A binder for this site has to satisfy several kinds of chemistry at once. On the nitrite reductase small subunit NirD from Aliikangiella coralliicola, a strand edge offers backbone hydrogen bonds, while charged side chains and greasy patches lie nearby, each needing a suitable partner. All structures and binding outcomes here are computed, and none has been measured.

The target sequence is: MPSENLWTDICDIQDIPPNTGVCAQLNNQQIAIFYLHPEKKLKSIDNFDPIAKASVLSRGIVAEIDGKRVVASPLYKQHFCLDSGRCLQDDEIQVATYQVRMKDNKVQALVIEEEQ

The starting design, a 90-residue minibinder, is: MGELIGETIEIGNVLIYVDIIIEVKPNGKKTVNVEAILFDKDSEEFDVLEVVEFPEERFEFDSKNEESKKKAKKLLDEAVKKIKEKVKKR

This is the structural model for those sequences.
């Protein structure tokens, strides 16, 4: 059974420069939140890079490949799709995605159900 | 602009990723800390050398408060200086 879901304020939208990421931690889970331009959309994935085995994806480079908005891992250059979390170079690798939104000039994340 | 953006630093064989982490507590309060992750650039798998947190005690963060944001940025800048000194002493 999923836990009750709540939208939580993270920061102001102006705290995230266009096409960059910031790191937040919710329920002991680090997530990366990216502010995509020109579409002005927020996307979020795990901050943990399972290939690099480190939480570095917020420092990744936002790009577009084959019509997909992606983030390139800063260590290994593998690209993670910001919509699906899938690694473009390895179909067996996928990171979690998170629901984020802009409301009243705030970046909000939907609280993830309990991890245990 | 960019006050909550981390840095990527390279010194010799060490890659350093420094980031501000905004932690949302269960009660809705937010804190910030800075985390640096050091990698061996020359290892085949970019082995993690160390994870360092700054400060030892986290600061309460309010995104609507400019002093809170300035404190977070100052913490990031100080952490970057300290981690650079730490790596250079090796």
């Amino acid at each position: 059974m999923p836990s009750e879901n709540l939208w939580t304020d993270i920061c102001d939208i102006q705290d995230i420069p266009p096409n960059t990421g910031v790191c937040a931690q919710l329920n002991n889970q680090q997530i990366a939140i990216f502010y995509l331009h020109p579409e002005k959309k927020l996307k979020s994935i795990d901050n943990f890079d399972p290939i690099a085995k480190a939480s570095v994806l917020s420092r990744g480079i936002v790009a577009e490949i084959d019509g997909k908005r992606v983030v390139a891992s800063p260590l290994y250059k593998q690209h993670f799709c910001l919509d699906s979390g899938r690694c473009l170079q390895d179909d067996e690798i996928q990171v979690a995605t998170y629901q984020v939104r802009m409301k009243d000039n705030k970046v909000q994340a939907l609280v993830i159900e309990e991890e245990q | 602009m960019g006050e909550l953006i981390g840095e990527t630093i390279e010194i010799g064989n060490v890659l350093i990723y420094v980031d501000i982490i905004i932690e949302v507590k269960p009660n809705g309060k937010k804190t910030v800390n800075v985390e640096a992750i050091l990698f061996d650039k020359d290892s085949e798998e970019f082995d993690v050398l160390e994870v360092v947190e700054f400060p030892e005690e986290r600061f309460e963060f309010d995104s609507k408060n400019e002093e809170s944001k300035k404190k977070a940025k100052k913490l990031l800048d100080e952490a970057v200086k300290k981690i650079k000194e730490k790596v250079k002493k090796r």

The binder's second strand pairs with the target's backbone at Cys23 and Gln25, and its Asp19 forms a salt bridge with the target's Arg59. Substitutions are always in the binder, and each round builds on the current lead, the best design so far.

Round one is Tyr17Ile/Phe46Ile/Lys69Tyr. Tyr17 lies against the target's Val56, Arg59, Pro74 and Leu75, hydrogen bonding to the Pro74 backbone. Phe46 rests on Leu75 and Tyr76, and Lys69 forms salt bridges with Asp12 and Asp15. Predicted binding goes up, making this the current lead. Ile17 keeps Val56, Arg59 and Pro74, Ile46 meets Ile51, Ala52 and Tyr76, and Tyr69 hydrogen bonds to Asp15. The binder's Leu4 also gains backbone pairing with Asp15. No single substitution can claim the credit.

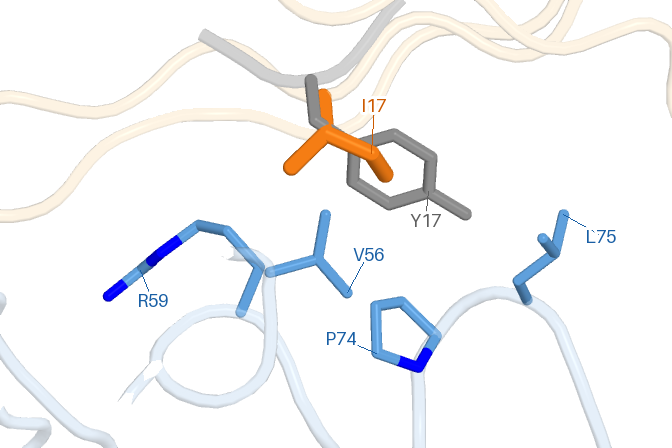
Tyr17Ile, with the old side chain gray, the new one orange and the target's Val56, Arg59, Pro74 and Leu75 blue. These views use one predicted model apiece and draw its polar contacts as dashes; the discussion ignores those that don't recur across predictions.

Round two, Tyr69Lys, reverts the helix residue that packs against and hydrogen bonds to the target's Asp15. Predicted affinity stays about level, and the lead keeps tyrosine. Lysine recovers its salt bridges to Asp12 and Asp15, so either polar partner seems to suit this acidic patch.

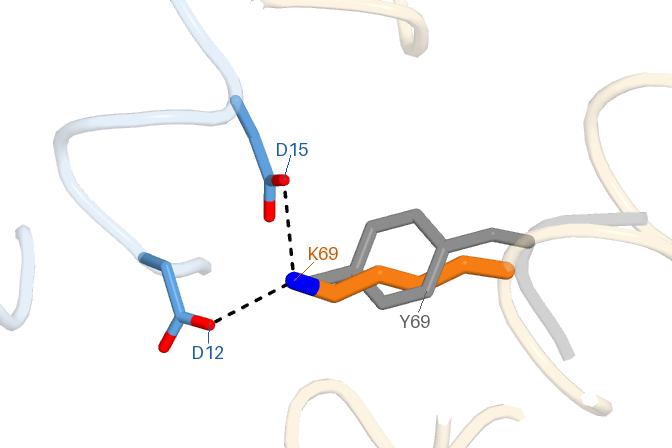
Tyr69Lys beside the target's Asp12 and Asp15.

Round three is Gly2Val/Lys30Ala/Ser63Pro. Gly2 only grazes the target, Lys30 lies on its Asp9 and Ile10, and Ser63 hydrogen bonds to Asp12 and Lys106. Grafting these onto the current lead loosens its modelled grip. Val2 remains peripheral, Ala30 has no steady contact, and Pro63 rests on Asp9 with no hydroxyl to offer. Lost packing or lost hydrogen bonds could be responsible.

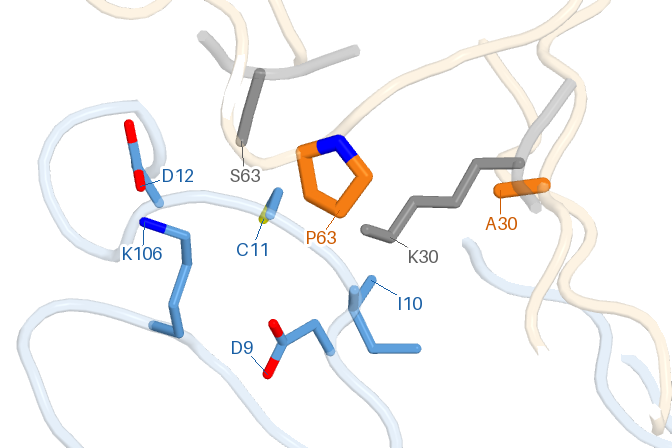
Ser63Pro and Lys30Ala near the target's Asp9, Ile10, Cys11, Asp12 and Lys106.

Round four tries Lys30Ile alone, replacing the third-strand lysine that lies on the target's Asp9 and Ile10. The variant is predicted to be a stronger binder and becomes the current lead. Ile30 itself hardly reaches the target, but the binder's Ile22 gains packing on Ile10 and Val22. Isoleucine favors strands, so it may help by steadying the sheet.

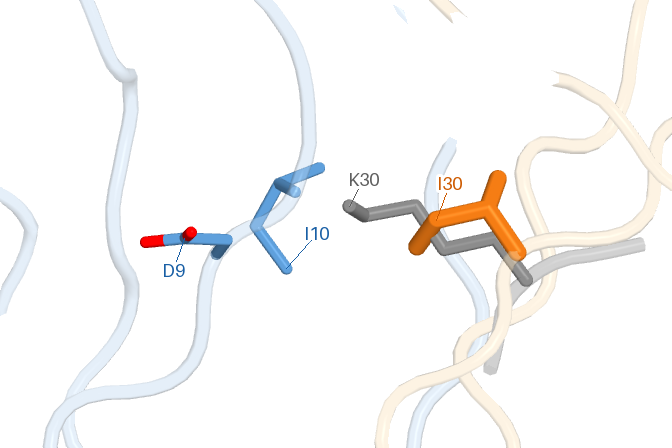
Lys30Ile by the target's Asp9 and Ile10.

Round five, Ile20Glu, changes a second-strand residue that just brushes the target's Cys23. Of the two designs, the current lead is the better predicted binder by far. Glu20 is equally remote, yet the binder shifts and loses its Glu3 and Leu4 contacts with the target's Pro17 and Asp15. Position 20 may support the binder's own core, where a charge would be costly.

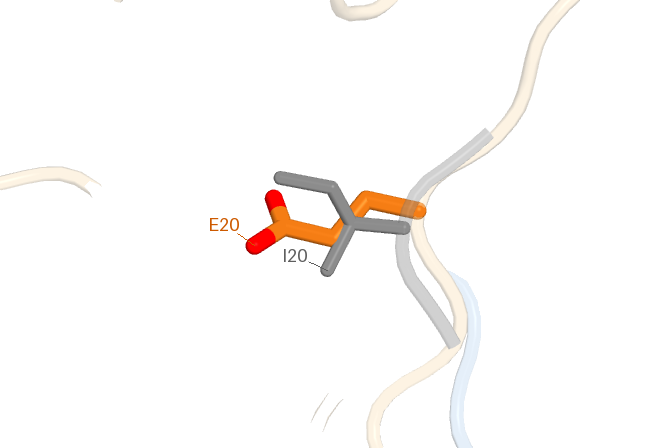
Ile20Glu, with no target residue close enough to draw.

Round six, Phe39Asn, replaces a third-strand ring that covers the target's Ala54, Val56 and Leu75. Relative to the current lead, it is expected to bind worse. Asn39 retains only Leu75, and a new salt bridge from the binder's Asp47 to Lys53 does not rescue it. A polar amide is probably a poor match for this greasy patch.

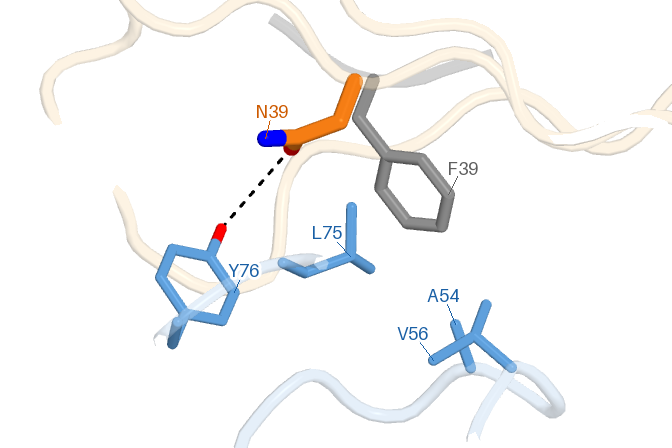
Phe39Asn near the target's Ala54, Val56, Leu75 and Tyr76.

Round seven is Leu4Ile/Leu15Tyr/Glu23Met. Leu4 packs and pairs its backbone with the target's Asp15, Leu15 touches Leu75, and Glu23 lies on Gln25. Predicted binding drops sharply. Met23 keeps Gln25, but Ile4 loses the backbone pairing and Tyr15 only skims Pro74. The two lost leucine contacts are plausible causes, though neither is tested alone.

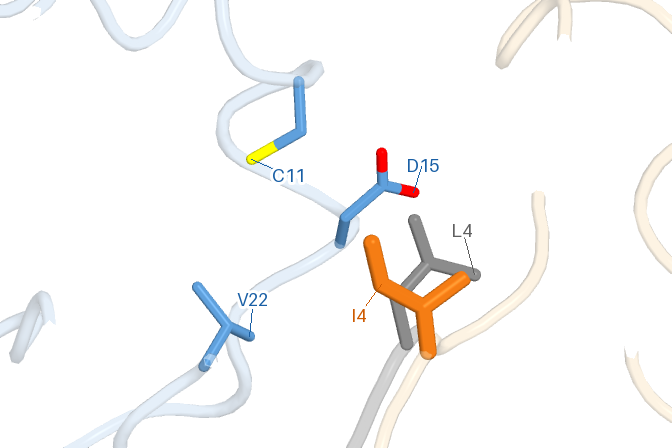
Leu4Ile near the target's Cys11, Asp15 and Val22.

Round eight, Glu3Ala/Glu23Pro, changes residues resting on the target's Pro17 and Gln25, respectively. Computed affinity falls far below the current lead's. Ala3 still touches Pro17, whereas Pro23 makes only glancing contact with Asp9 and Gln25. Proline is the likelier culprit, since it lacks a backbone NH and could distort the strand that pairs with the target.

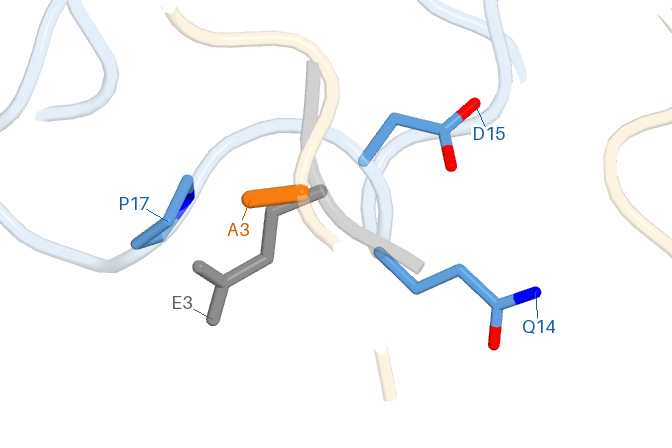
Glu3Ala near the target's Gln14, Asp15 and Pro17.

Round nine, Ile46Tyr, alters a loop residue that in the current lead sits on the target's Leu75 and Tyr76. The swap leaves the modelled grip essentially unchanged and is not kept. Tyr46 touches both residues and adds a backbone hydrogen bond to Tyr76, a reminder that an extra contact need not bring a gain.

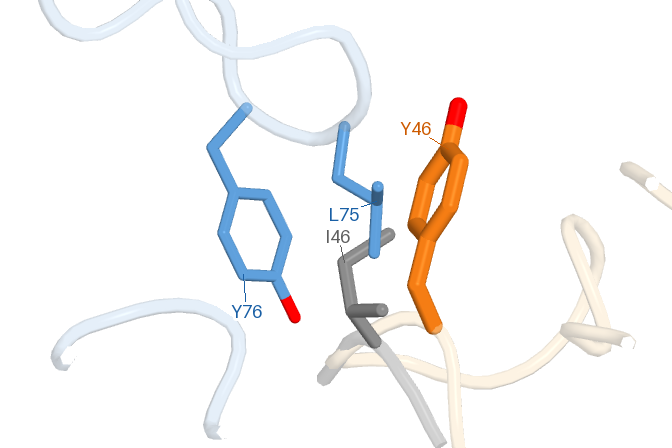
Ile46Tyr beside the target's Leu75 and Tyr76.

Round ten, Glu45Lys, reverses the charge of a loop residue that grazes the target's Tyr76. The variant is predicted to be about as effective, so the lead stands. Lys45 is just as loosely engaged, which probably explains why its charge matters so little.

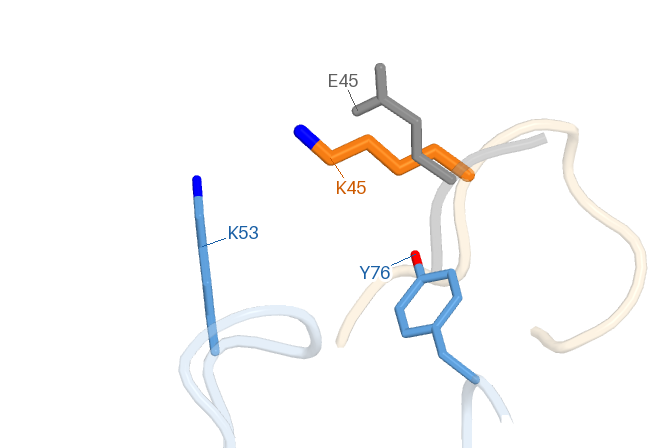
Glu45Lys near the target's Lys53 and Tyr76.

Round eleven, Tyr69Phe, removes the hydroxyl that hydrogen bonds to the target's Asp15. The current lead wins this computed comparison by a wide margin. Phe69 still packs on Asp15 but cannot hydrogen bond with it. Since lysine was tolerated, the likely requirement is a side chain that can donate a hydrogen bond to the carboxylate.

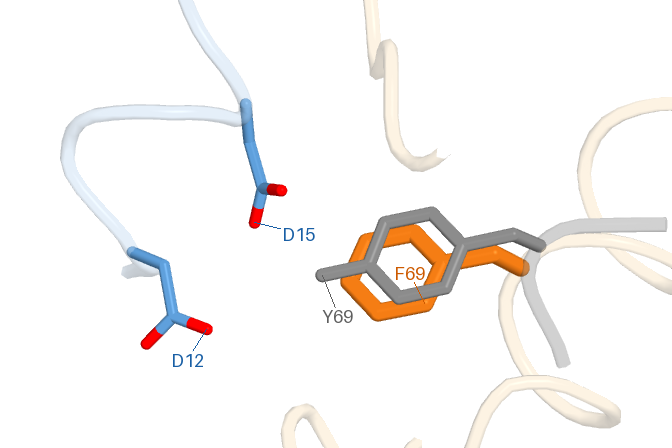
Tyr69Phe beside the target's Asp12 and Asp15.

Round twelve is Phe39Leu/Asp47Ala. Phe39 covers the target's Ala54, Val56 and Leu75, while Asp47 has no steady partner. The pair is expected to bind better and becomes the current lead. Leu39 keeps only Leu75, and Ala47 lightly touches Ala52, Leu75 and Tyr76. The binder's Leu15 gains Pro74 and its Lys41 gains Leu75, although Ile46 leaves Tyr76. Unlike asparagine, leucine keeps the patch nonpolar, and removing a nearby charge may also help, but the two effects cannot be separated.

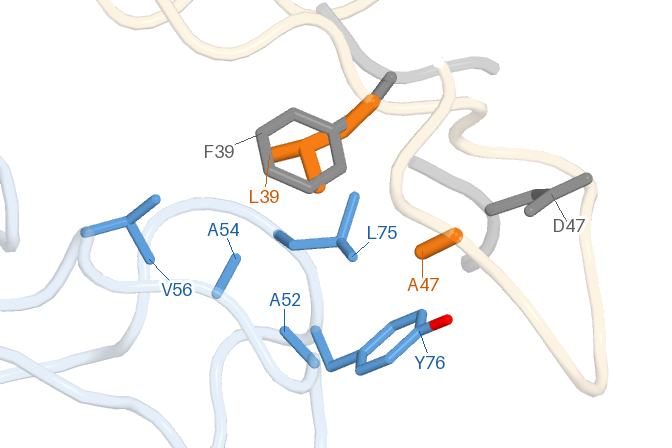
Phe39Leu and Asp47Ala around the target's Ala52, Ala54, Val56, Leu75 and Tyr76.

Round thirteen, Glu3Leu, changes the loop residue lying on the target's Pro17. Predicted binding stays put, and glutamate is retained. Leu3 makes the same contact, suggesting that glutamate's carbon chain already supplies what the proline ring needs.

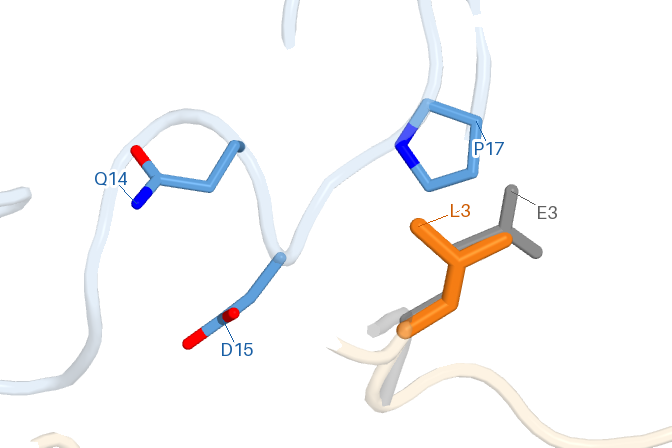
Glu3Leu near the target's Gln14, Asp15 and Pro17.

Round fourteen, Ile20Phe, returns to the strand position that brushes the target's Cys23. Modelled affinity falls relative to the current lead. Phe20 gains no real contact, and the binder's Gly6 loses its backbone hydrogen bond to Arg59. With both glutamate and phenylalanine faring worse, this position seems sensitive to shape as well as polarity, perhaps through the binder's internal packing.

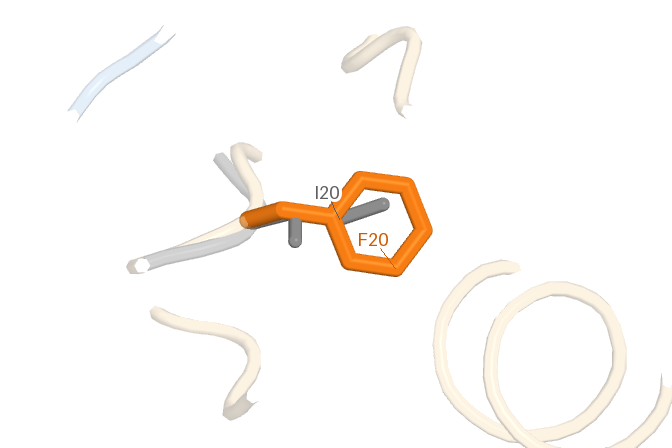
Ile20Phe, with no target residue near enough to show.

Round fifteen is Ile30Ala/Leu39Phe/Ile46Phe. Ile30 grazes the target's Asp9 and Ile10, Leu39 touches Leu75, and Ile46 now has no steady contact. Together, the substitutions weaken the predicted grip. Ala30 has no lasting contact, Phe39 regains Ala54 and Val56, and Phe46 reaches Leu75. However, the binder's Leu15 loses Pro74, and backbone pairing with Asp15 slips from Leu4 to Gly2. The added aromatic packing apparently does not offset the losses.

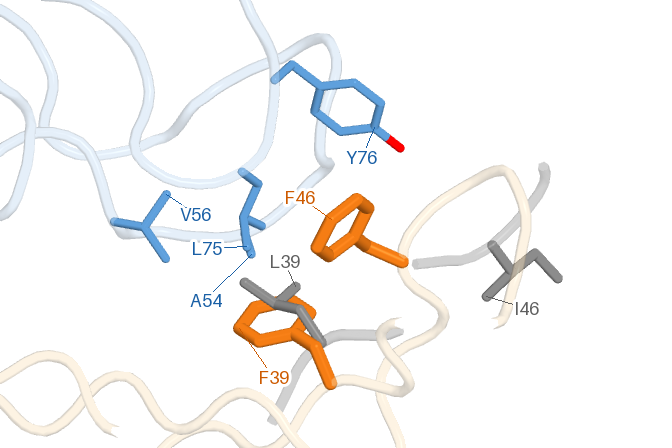
Leu39Phe and Ile46Phe near the target's Ala54, Val56, Leu75 and Tyr76.

Round sixteen is Leu39Tyr/Val48Phe. Leu39 rests on the target's Leu75, and Val48 skims Ala52, Lys53 and Ala54. The variant is predicted to be a much weaker binder. It yields no reliable bound structure, so there are no new contacts to interpret. Crowding by the two large rings is only a guess.

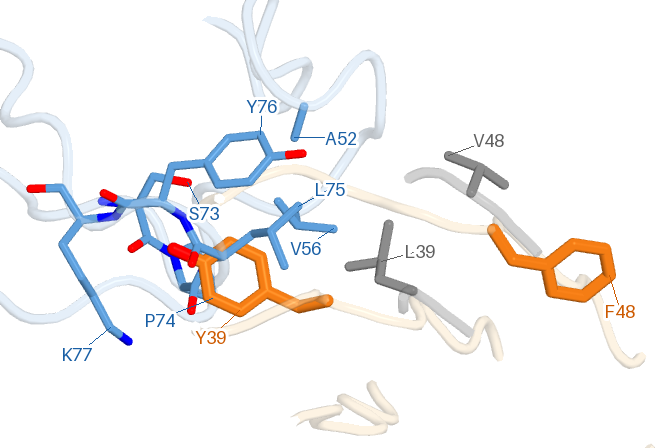
Leu39Tyr and Val48Phe laid onto the earlier design's pose, near the target's Ala52, Val56, Pro74, Leu75 and Tyr76.

Round seventeen is Ile17Tyr/Ile30Ala/Tyr69Lys. Ile17 packs on the target's Val56, Arg59 and Pro74, Ile30 grazes Asp9 and Ile10, and Tyr69 hydrogen bonds to Asp15. The current lead is by far the better predicted binder. Tyr17 keeps the same neighbors, Ala30 loses touch, and Lys69 restores its salt bridges. The binder's Glu3 contact with Pro17, Leu4 pairing with Asp15 and Leu15 contact with Pro74 all disappear. Lys69 alone was neutral in an earlier lead, so suspicion falls on Tyr17, Ala30 or the combination.

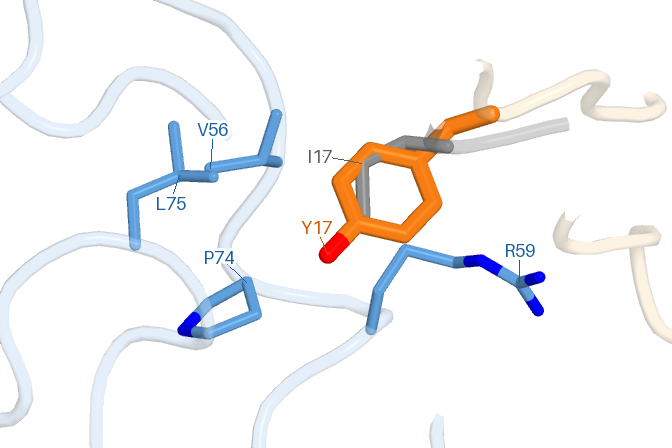
Ile17Tyr against the target's Val56, Arg59, Pro74 and Leu75.

The overall best is the round twelve design, carrying Tyr17Ile/Lys30Ile/Phe39Leu/Phe46Ile/Asp47Ala/Lys69Tyr. Its interface is modelled with confidence, and it is predicted to bind far better than the starting design.

Its sequence is: MGELIGETIEIGNVLIIVDIIIEVKPNGKITVNVEAILLDKDSEEIAVLEVVEFPEERFEFDSKNEESYKKAKKLLDEAVKKIKEKVKKR

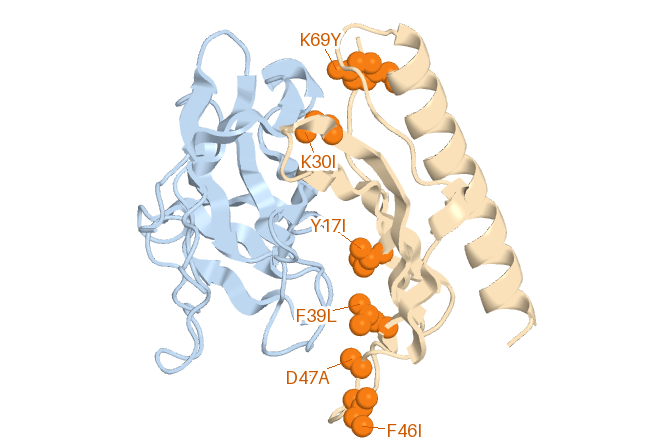
The final complex, with the target pale blue, the binder pale orange and side chains that differ from the start as orange spheres.

For this target, the predictions favor an intact strand in which the binder's Ile22 and Val24 pair with the target's Cys23 and Gln25 and cover Ile10. Alongside it, the binder's Asp19 meets Ser58 and Arg59, and its Ser63 meets Lys106, though neither contact was tested alone. The target's Asp15 is best served by backbone pairing from Leu4 and a hydrogen bond donor, tyrosine or lysine, at binder position 69.

Around the target's Val56, Pro74 and Leu75, the favored design uses medium-sized aliphatic side chains, Leu15, Ile17 and Leu39, with Ala47 nearby. Isoleucine is preferred at binder positions 20 and 30 despite little direct contact, while positions 3, 45 and 46 tolerate the single swaps tried. The predictions argue against phenylalanine at 69, glutamate or phenylalanine at 20 and asparagine at 39. Less certainly, because they came with other substitutions, they also discourage proline in the pairing strand, alanine at 30 and large rings together at 39 and 48.